# Changes to a minibinder for a staphylococcal PTS EIIA domain

The target was the PTS EIIA type-1 domain of the PTS system glucose-specific EIICBA component from Staphylococcus aureus.

Target sequence: DQVFSEKMMGDGIAIKPSQGEVRAPFNGKIQMIFPTKHAIGLVSDSGLELLIHIGLDTVKLNGEGFTLHVEEGQEVKQGDLLINFDLDYIRNHAKSDITPIIVTQ

Starting binder sequence: NRKLRRRLKEIEAILKGILAGPPGIMKGGKYMPLSVIRGTLNKLKKKTEEILKEAEGIKNPTELTEIILIRARMNLDIIIDLLQQVKKAEAAQ

Computed backbone of the complex, before any changes:
């Protein structure tokens, strides 16, 4: 879900979410989920690795406002819901809701 | 701005190495002791905070300035989370 603008960041992009959902961008597997739930790493069936980092300064929320729907190692298909997050909570308690999506491989 | 981006890329390269280690830092110890990983992360944290402060002080921010700010904040979040993971792993030993 893209809201209003994207910024090119070399090996990735940054988006401003319009709703509090993170969905799988491809078929693949959950490679890692940070314990604070603000970031998730995925690998596609073709070996492309992504890190989706929800918001900025969101690690300090310590998982508040995030709900996991998957676990590490789980196979996923494009469009599967991975994480719900409370967008208003993020906007009110974190620095920004800007969400980097970075190619890590 | 280019100096800050270069410094940030150096931090990102080291951080990527820590993340790419054998199945993350929670399984560290075979390739690097947890105390070494924690020390490295603390150094990266300090350097990232310095970059962020310098970038925030730029009066006429450019698109590159905005990219630096976004990545520095993201990297700092990652470092803080990794430090928490290391602390948890150390307590489990």
């Amino acid at each position: 879900d893209q809201v209003f603008s994207e910024k090119m960041m070399g090996d990735g992009i940054a988006i401003k979410p319009s709703q509090g959902e993170v969905r799988a961008p491809f078929n693949g597997k959950i490679q890692m989920i940070f314990p604070t739930k603000h970031a998730i790493g995925l690998v596609s069936d073709s070996g492309l690795e992504l890190l989706i980092h929800i918001g900025l300064d969101t690690v300090k929320l310590n998982g508040e406002g995030f709900t996991l729907h998957v676990e590490e190692g789980q196979e996923v298909k494009q469009g599967d819901l991975l994480i719900n997050f409370d967008l208003d909570y993020i906007r009110n308690h974190a620095k920004s809701d800007i969400t980097p999506i970075i190619v890590t491989q | 701005n280019r100096k800050l981006r270069r410094r940030l890329k150096e931090i990102e390269a080291i951080l990527k190495g820590i993340l790419a280690g054998p199945p993350g830092i929670m399984k560290g110890g075979k390739y690097m002791p947890l105390s070494v990983i924690r020390g490295t992360l603390n150094k990266l944290k300090k350097k990232t905070e310095e970059i962020l402060k310098e970038a925030e002080g730029i009066k006429n921010p450019t698109e590159l300035t905005e990219i630096i700010l976004i990545r520095a904040r993201m990297n700092l979040d990652i470092i803080i989370d990794l430090l928490q993971q290391v602390k948890k792993a150390e307590a489990a030993q």

All structures and binding outcomes here were computer predictions from a modelled interface, not measurements.

## K16S

K16, in the binder's first helix, hydrogen-bonded to the backbone of target T104. The K16S variant was predicted to bind about as well as the starting design and was not kept. Serine only grazed T104, suggesting that the hydrogen bond contributed little in this setting.

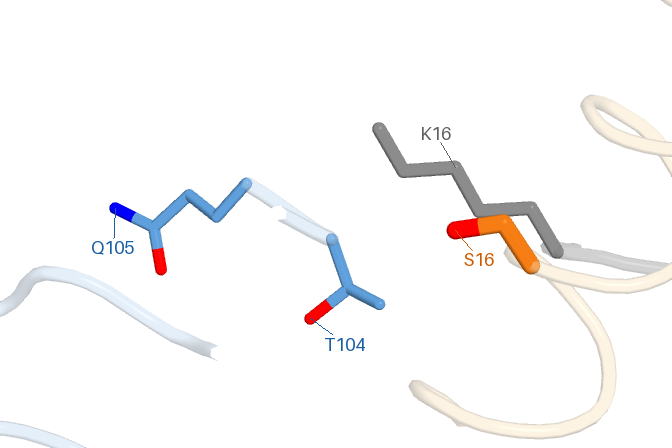
K16S beside target T104 and Q105, with the old side chain gray, the new one orange and target residues blue. Each close-up shows one of several predicted models, with close polar atoms joined by dashes; only those that persist from model to model count as bonds in the text.

## L4Q+R6K+K47I+D81E

Binder L4, R6 and K47 had no steady target contacts, while D81, in the third helix, lay against target F34 and H38 and hydrogen-bonded to T36. With L4Q+R6K+K47I+D81E, the binder was expected to bind less tightly, and the set was dropped. The complex could not be modelled reliably, and no single change could be blamed.

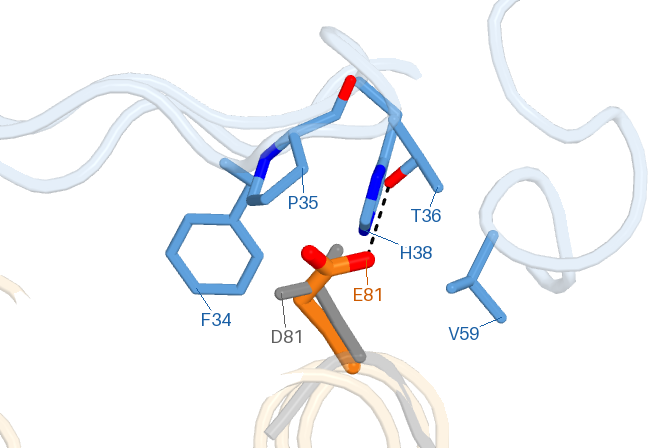
D81E, from the combined variant, near target F34, T36 and H38.

## D81E

D81E alone lengthened the acidic side chain that hydrogen-bonded to target T36. The prediction flagged it as possibly neutral for affinity, and the starting sequence remained the working design. The binder's placement was uncertain, but the result suggested that glutamate alone did not account for the previous loss.

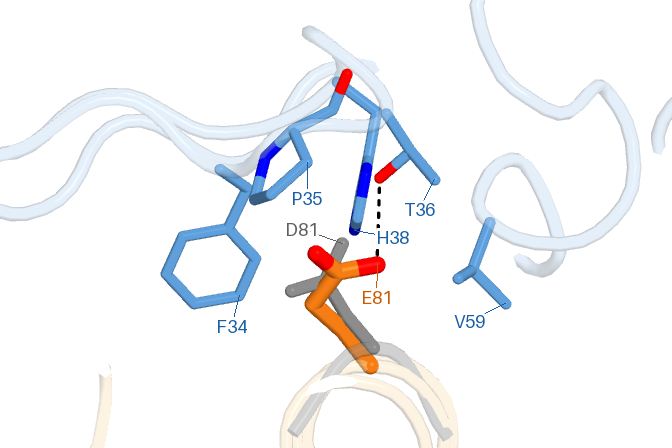
D81E beside target F34, T36 and H38.

## D81M

D81M put a nonpolar side chain in place of the aspartate that bonded to both the backbone and side chain of target T36. The computed verdict was improved binding, and this variant became the working design. Methionine rested against target F34 and P35, where burial of nonpolar surface probably outweighed the lost hydrogen bonds.

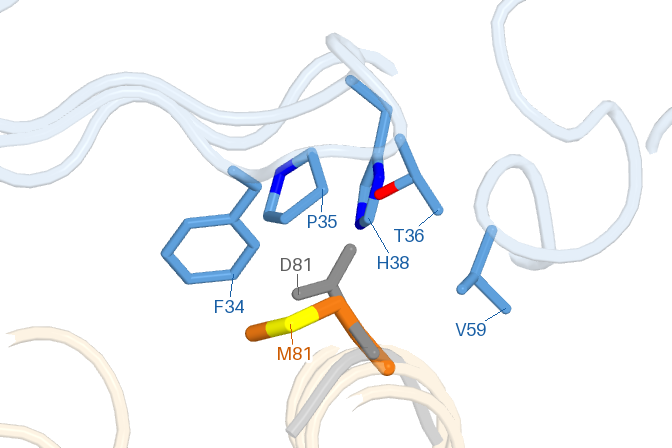
D81M beside target F34, P35 and T36.

## E12L+A13S+L19F+M81D

In the binder's first helix, E12 and A13 had no steady partners and L19 touched target F34. Binder M81 met target F34 and P35. In the presence of E12L+A13S+L19F+M81D, predicted binding appeared greatly enhanced, and all four changes entered the working design.

F19 spread across target M32, F34 and L51, a hydrophobic patch suited to an aromatic ring. L12 grazed target L51 and I102, S13 found no steady partner, and D81 recovered its hydrogen bonds to target T36. Elsewhere, binder K9 met target D11, and binder K16 gained a salt bridge to target E49 and packing against T104. A better-seated first helix was a plausible explanation, although this variant could not separate the contributions.

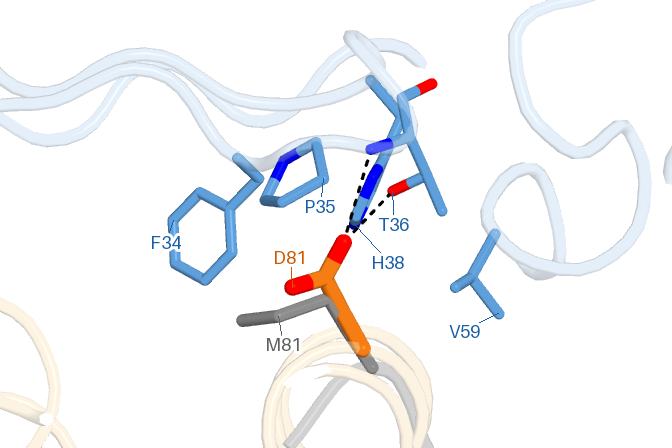
M81D, from the combined variant, near target F34, T36 and H38.

## R73Y

Binder R73 lay against target L56 and K95 and formed a salt bridge with D57. The R73Y variant was predicted to be a much weaker binder than the working design. No dependable structure emerged. Tyrosine would have removed the like-charge pairing with target K95, but losing the salt bridge, or fitting a rigid ring there, probably cost more.

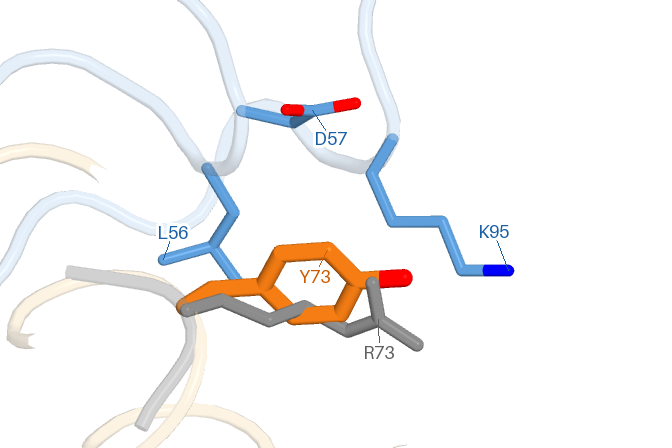
R73Y among target L56, D57 and K95.

## F19L

F19L restored the original leucine where the binder's phenylalanine covered target M32, F34 and L51. With this change, the binder was expected to bind far less tightly. Leucine still touched M32 and F34 but fell short of L51, and binder K9 and I78 lost contact with target D11 and H53, respectively. This reversal isolated F19 as important to the working design, probably because the ring covered the patch more fully.

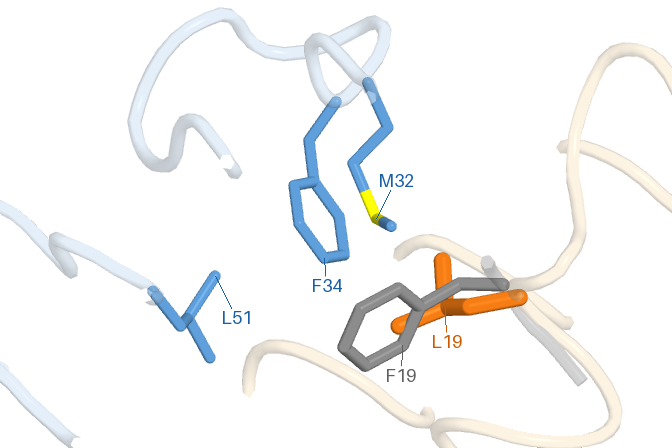
F19L facing target M32, F34 and L51.

## K9H

Binder K9, in the first helix, rested against target D11. The prediction flagged K9H for a possible large loss of affinity. The new contacts could not be established, but the shorter, mostly uncharged histidine may have been a poorer neighbor for the target's aspartate.

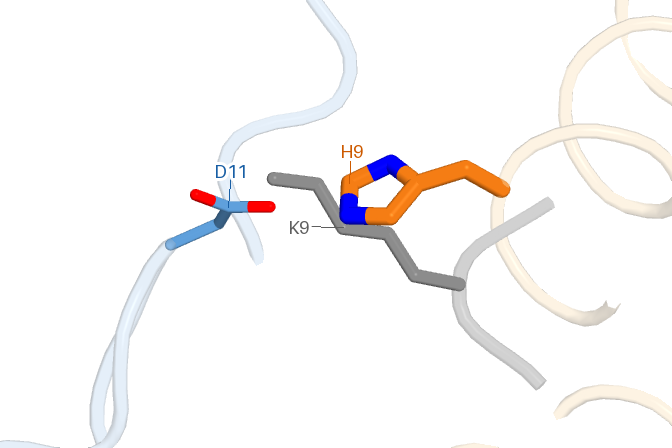
K9H next to target D11.

## K16L+P23V+I58V+D81E

Binder K16 engaged target E49 and T104, and binder D81 engaged target F34, T36 and H38. The binder's loop residues P23 and I58 had no steady contacts. The computed verdict on K16L+P23V+I58V+D81E was essentially unchanged binding, so the working design stayed.

L16 traded lysine's polar bonds for packing against target F34, L51 and T104. E81 kept the hydrogen bonds to target T36 but touched P35 instead of H38, and neither valine engaged the target. Binder K9 gained a salt bridge to target D11. Gains and losses may have cancelled.

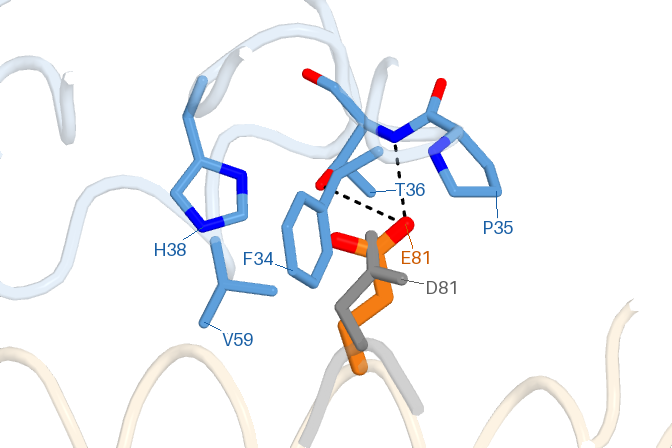
D81E, from the combined variant, near target F34, P35, T36 and H38.

## L12E+P23V+L44A+D81A

Binder L12 brushed target L51 and I102, binder P23 and L44 had no steady target partners, and binder D81 hydrogen-bonded to target T36. In the presence of L12E+P23V+L44A+D81A, predicted binding appeared sharply diminished. The model gave no trustworthy arrangement. Alanine could not supply aspartate's hydrogen bonds, glutamate may have put charge beside nonpolar surface, and L44A may have loosened the binder's fold, but none of these effects was isolated.

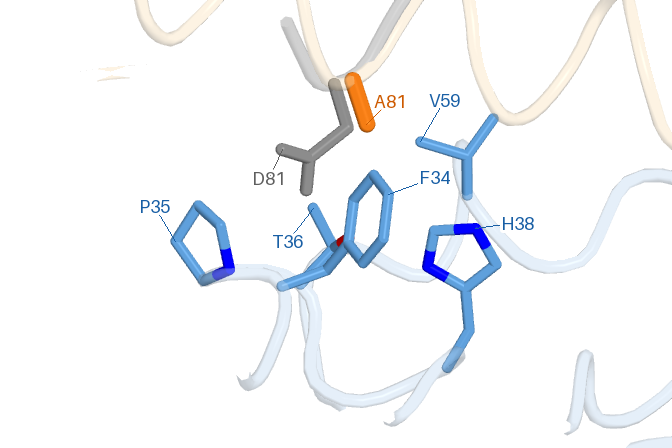
D81A, from the combined variant, near target F34, T36 and H38.

## D81E in the later working design

D81E was tried alone again, now in a binder carrying F19, where aspartate touched target F34, T36 and H38. This variant was predicted to be a weaker binder than the working design. Glutamate still bonded to the side chain of target T36 but lost its backbone and H38, while binder Q85 left target P35. The extra length probably fitted less well here, though the earlier neutral result suggested that the cost depended on the surrounding sequence.

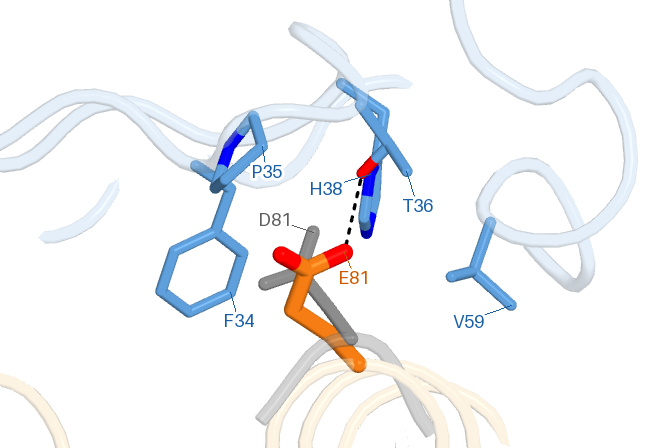
D81E beside target F34, P35, T36 and H38.

## F19W

F19W enlarged the binder's ring over target M32, F34 and L51. With tryptophan, the binder was expected to bind more tightly, and the variant became the working design. W19 kept those partners and also reached target T104. The progression from leucine through phenylalanine to tryptophan suggested that this patch rewarded broader coverage.

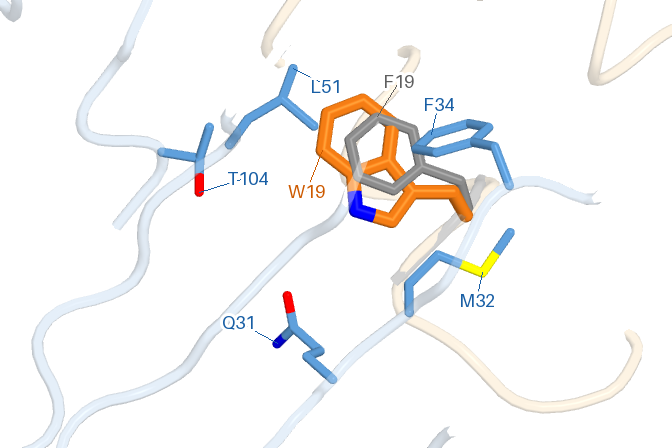
F19W among target M32, F34, L51 and T104.

## W19E

W19E placed an acid where the binder's tryptophan spanned target M32, F34, L51 and T104. The prediction flagged a possible steep fall in affinity. Glutamate retained only M32, and the salt bridge from binder R73 to target D57 disappeared. A smaller, charged side chain probably left the hydrophobic patch exposed and was itself costly to bury.

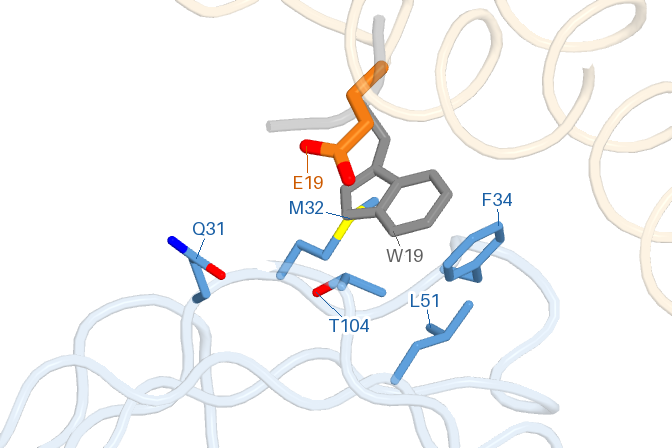
W19E facing target M32, F34, L51 and T104.

## Q84Y

Q84, in the binder's third helix, only skimmed target T36 and N62. The computed verdict on Q84Y was little or no change in binding, and glutamine stayed. Tyrosine made no lasting contact, consistent with a peripheral position where a ring had little to cover.

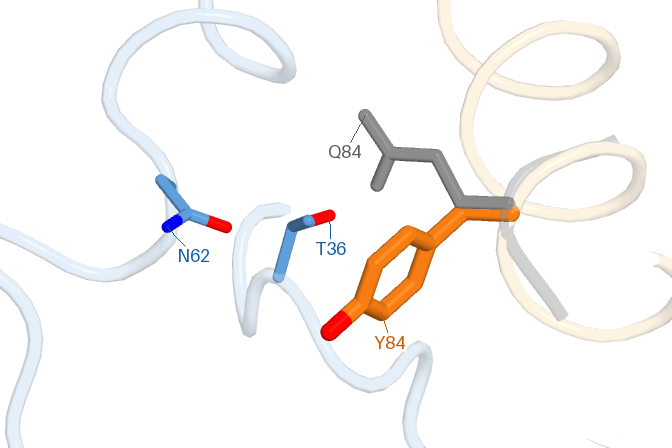
Q84Y near target T36 and N62.

## M74Q

Binder M74 nestled against target H53, P100 and I102. In the presence of M74Q, modelled binding appeared greatly diminished. Glutamine kept H53 and P100 but lost I102, and binder I70, R71 and I78 also lost some packing. Because the two side chains are similar in length, the likely problem was a polar amide in a largely nonpolar site.

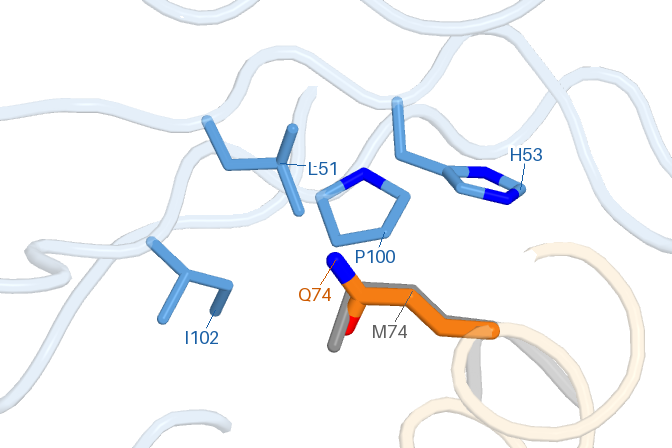
M74Q among target H53, P100 and I102.

## A20Y

Binder A20 made only glancing contact with target Q31. The A20Y variant was predicted to be a weaker binder than the working design. Tyrosine hydrogen-bonded to target Q31 and lay against Q31 and M32. However, binder R73 lost its salt bridge to target D57, and binder D81 lost packing against target T36 and H38. The added bulk may have gained local contacts by displacing the third helix.

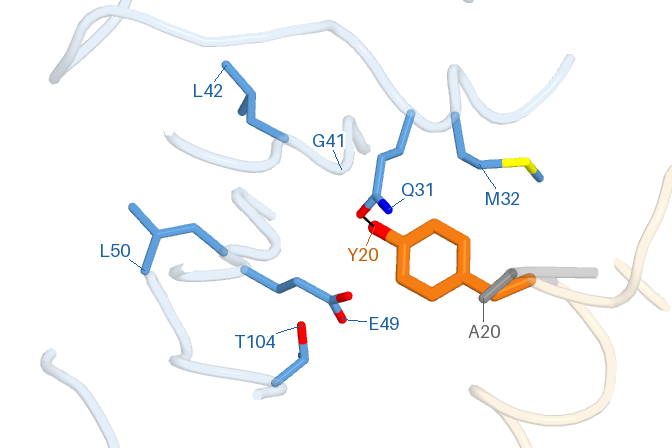
A20Y beside target Q31 and M32.

## W19V

W19V substituted a small, branched side chain for the ring covering target M32, F34, L51 and T104. With valine, the binder was expected to bind far less tightly. Its position on the target was unresolved, but the result agreed with that for leucine: nonpolar character without sufficient reach was probably not enough.

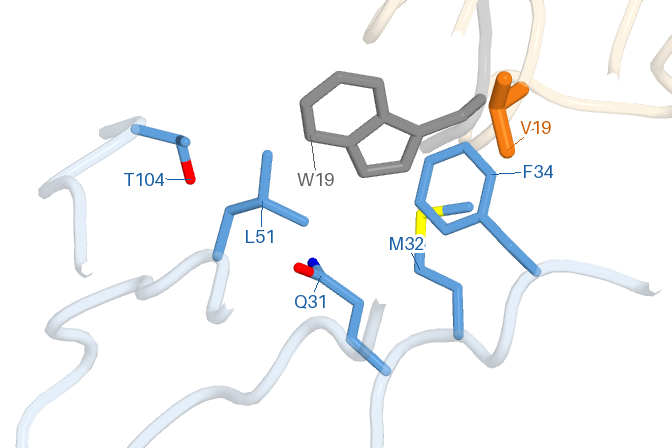
W19V facing target M32, F34, L51 and T104.

## The final design and what the target favored

The best design carried E12L+A13S+L19W relative to the start. It was predicted to bind far better than the starting binder, with a confidently modelled interface.

Final binder sequence: NRKLRRRLKEILSILKGIWAGPPGIMKGGKYMPLSVIRGTLNKLKKKTEEILKEAEGIKNPTELTEIILIRARMNLDIIIDLLQQVKKAEAAQ

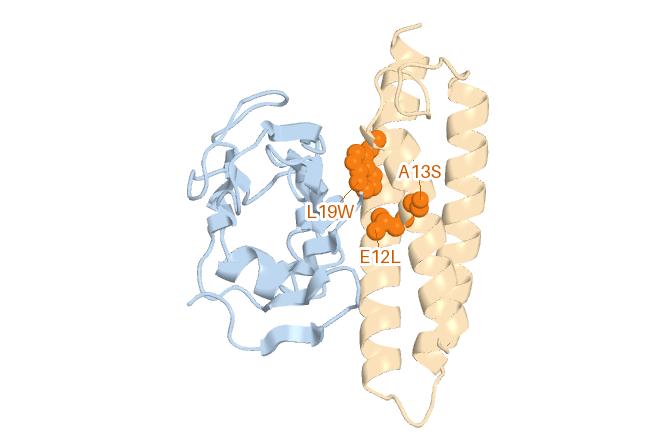
The whole final complex, with the target pale blue, the binder pale orange and side chains differing from the start as orange spheres.

The predictions favored a large aromatic side chain at binder position 19, best of all tryptophan, over target M32, F34 and L51. They also favored nonpolar methionine at 74 against target H53, P100 and I102, arginine at 73 opposite target D57, and lysine at 9 near target D11, though each was compared with only one alternative and K9 had no steady contact in the final complex. Binder D77 hydrogen-bonded to target H53 and the backbone of D57 and T58, amid packing from binder I70, I78 and I80, but these positions were never varied.

Binder position 81 accepted two chemistries. Aspartate bonded to target T36 in the final design, whereas methionine against target F34 and P35 was preferred in the starting background and was never tried alongside an aromatic residue at 19. Binder positions 16 and 84 tolerated the changes tried. The predictions disfavored smaller or acidic side chains at 19, a polar amide at 74, loss of the positive residues at 9 and 73, a bulky ring at 20 and, in the later background, glutamate alone at 81.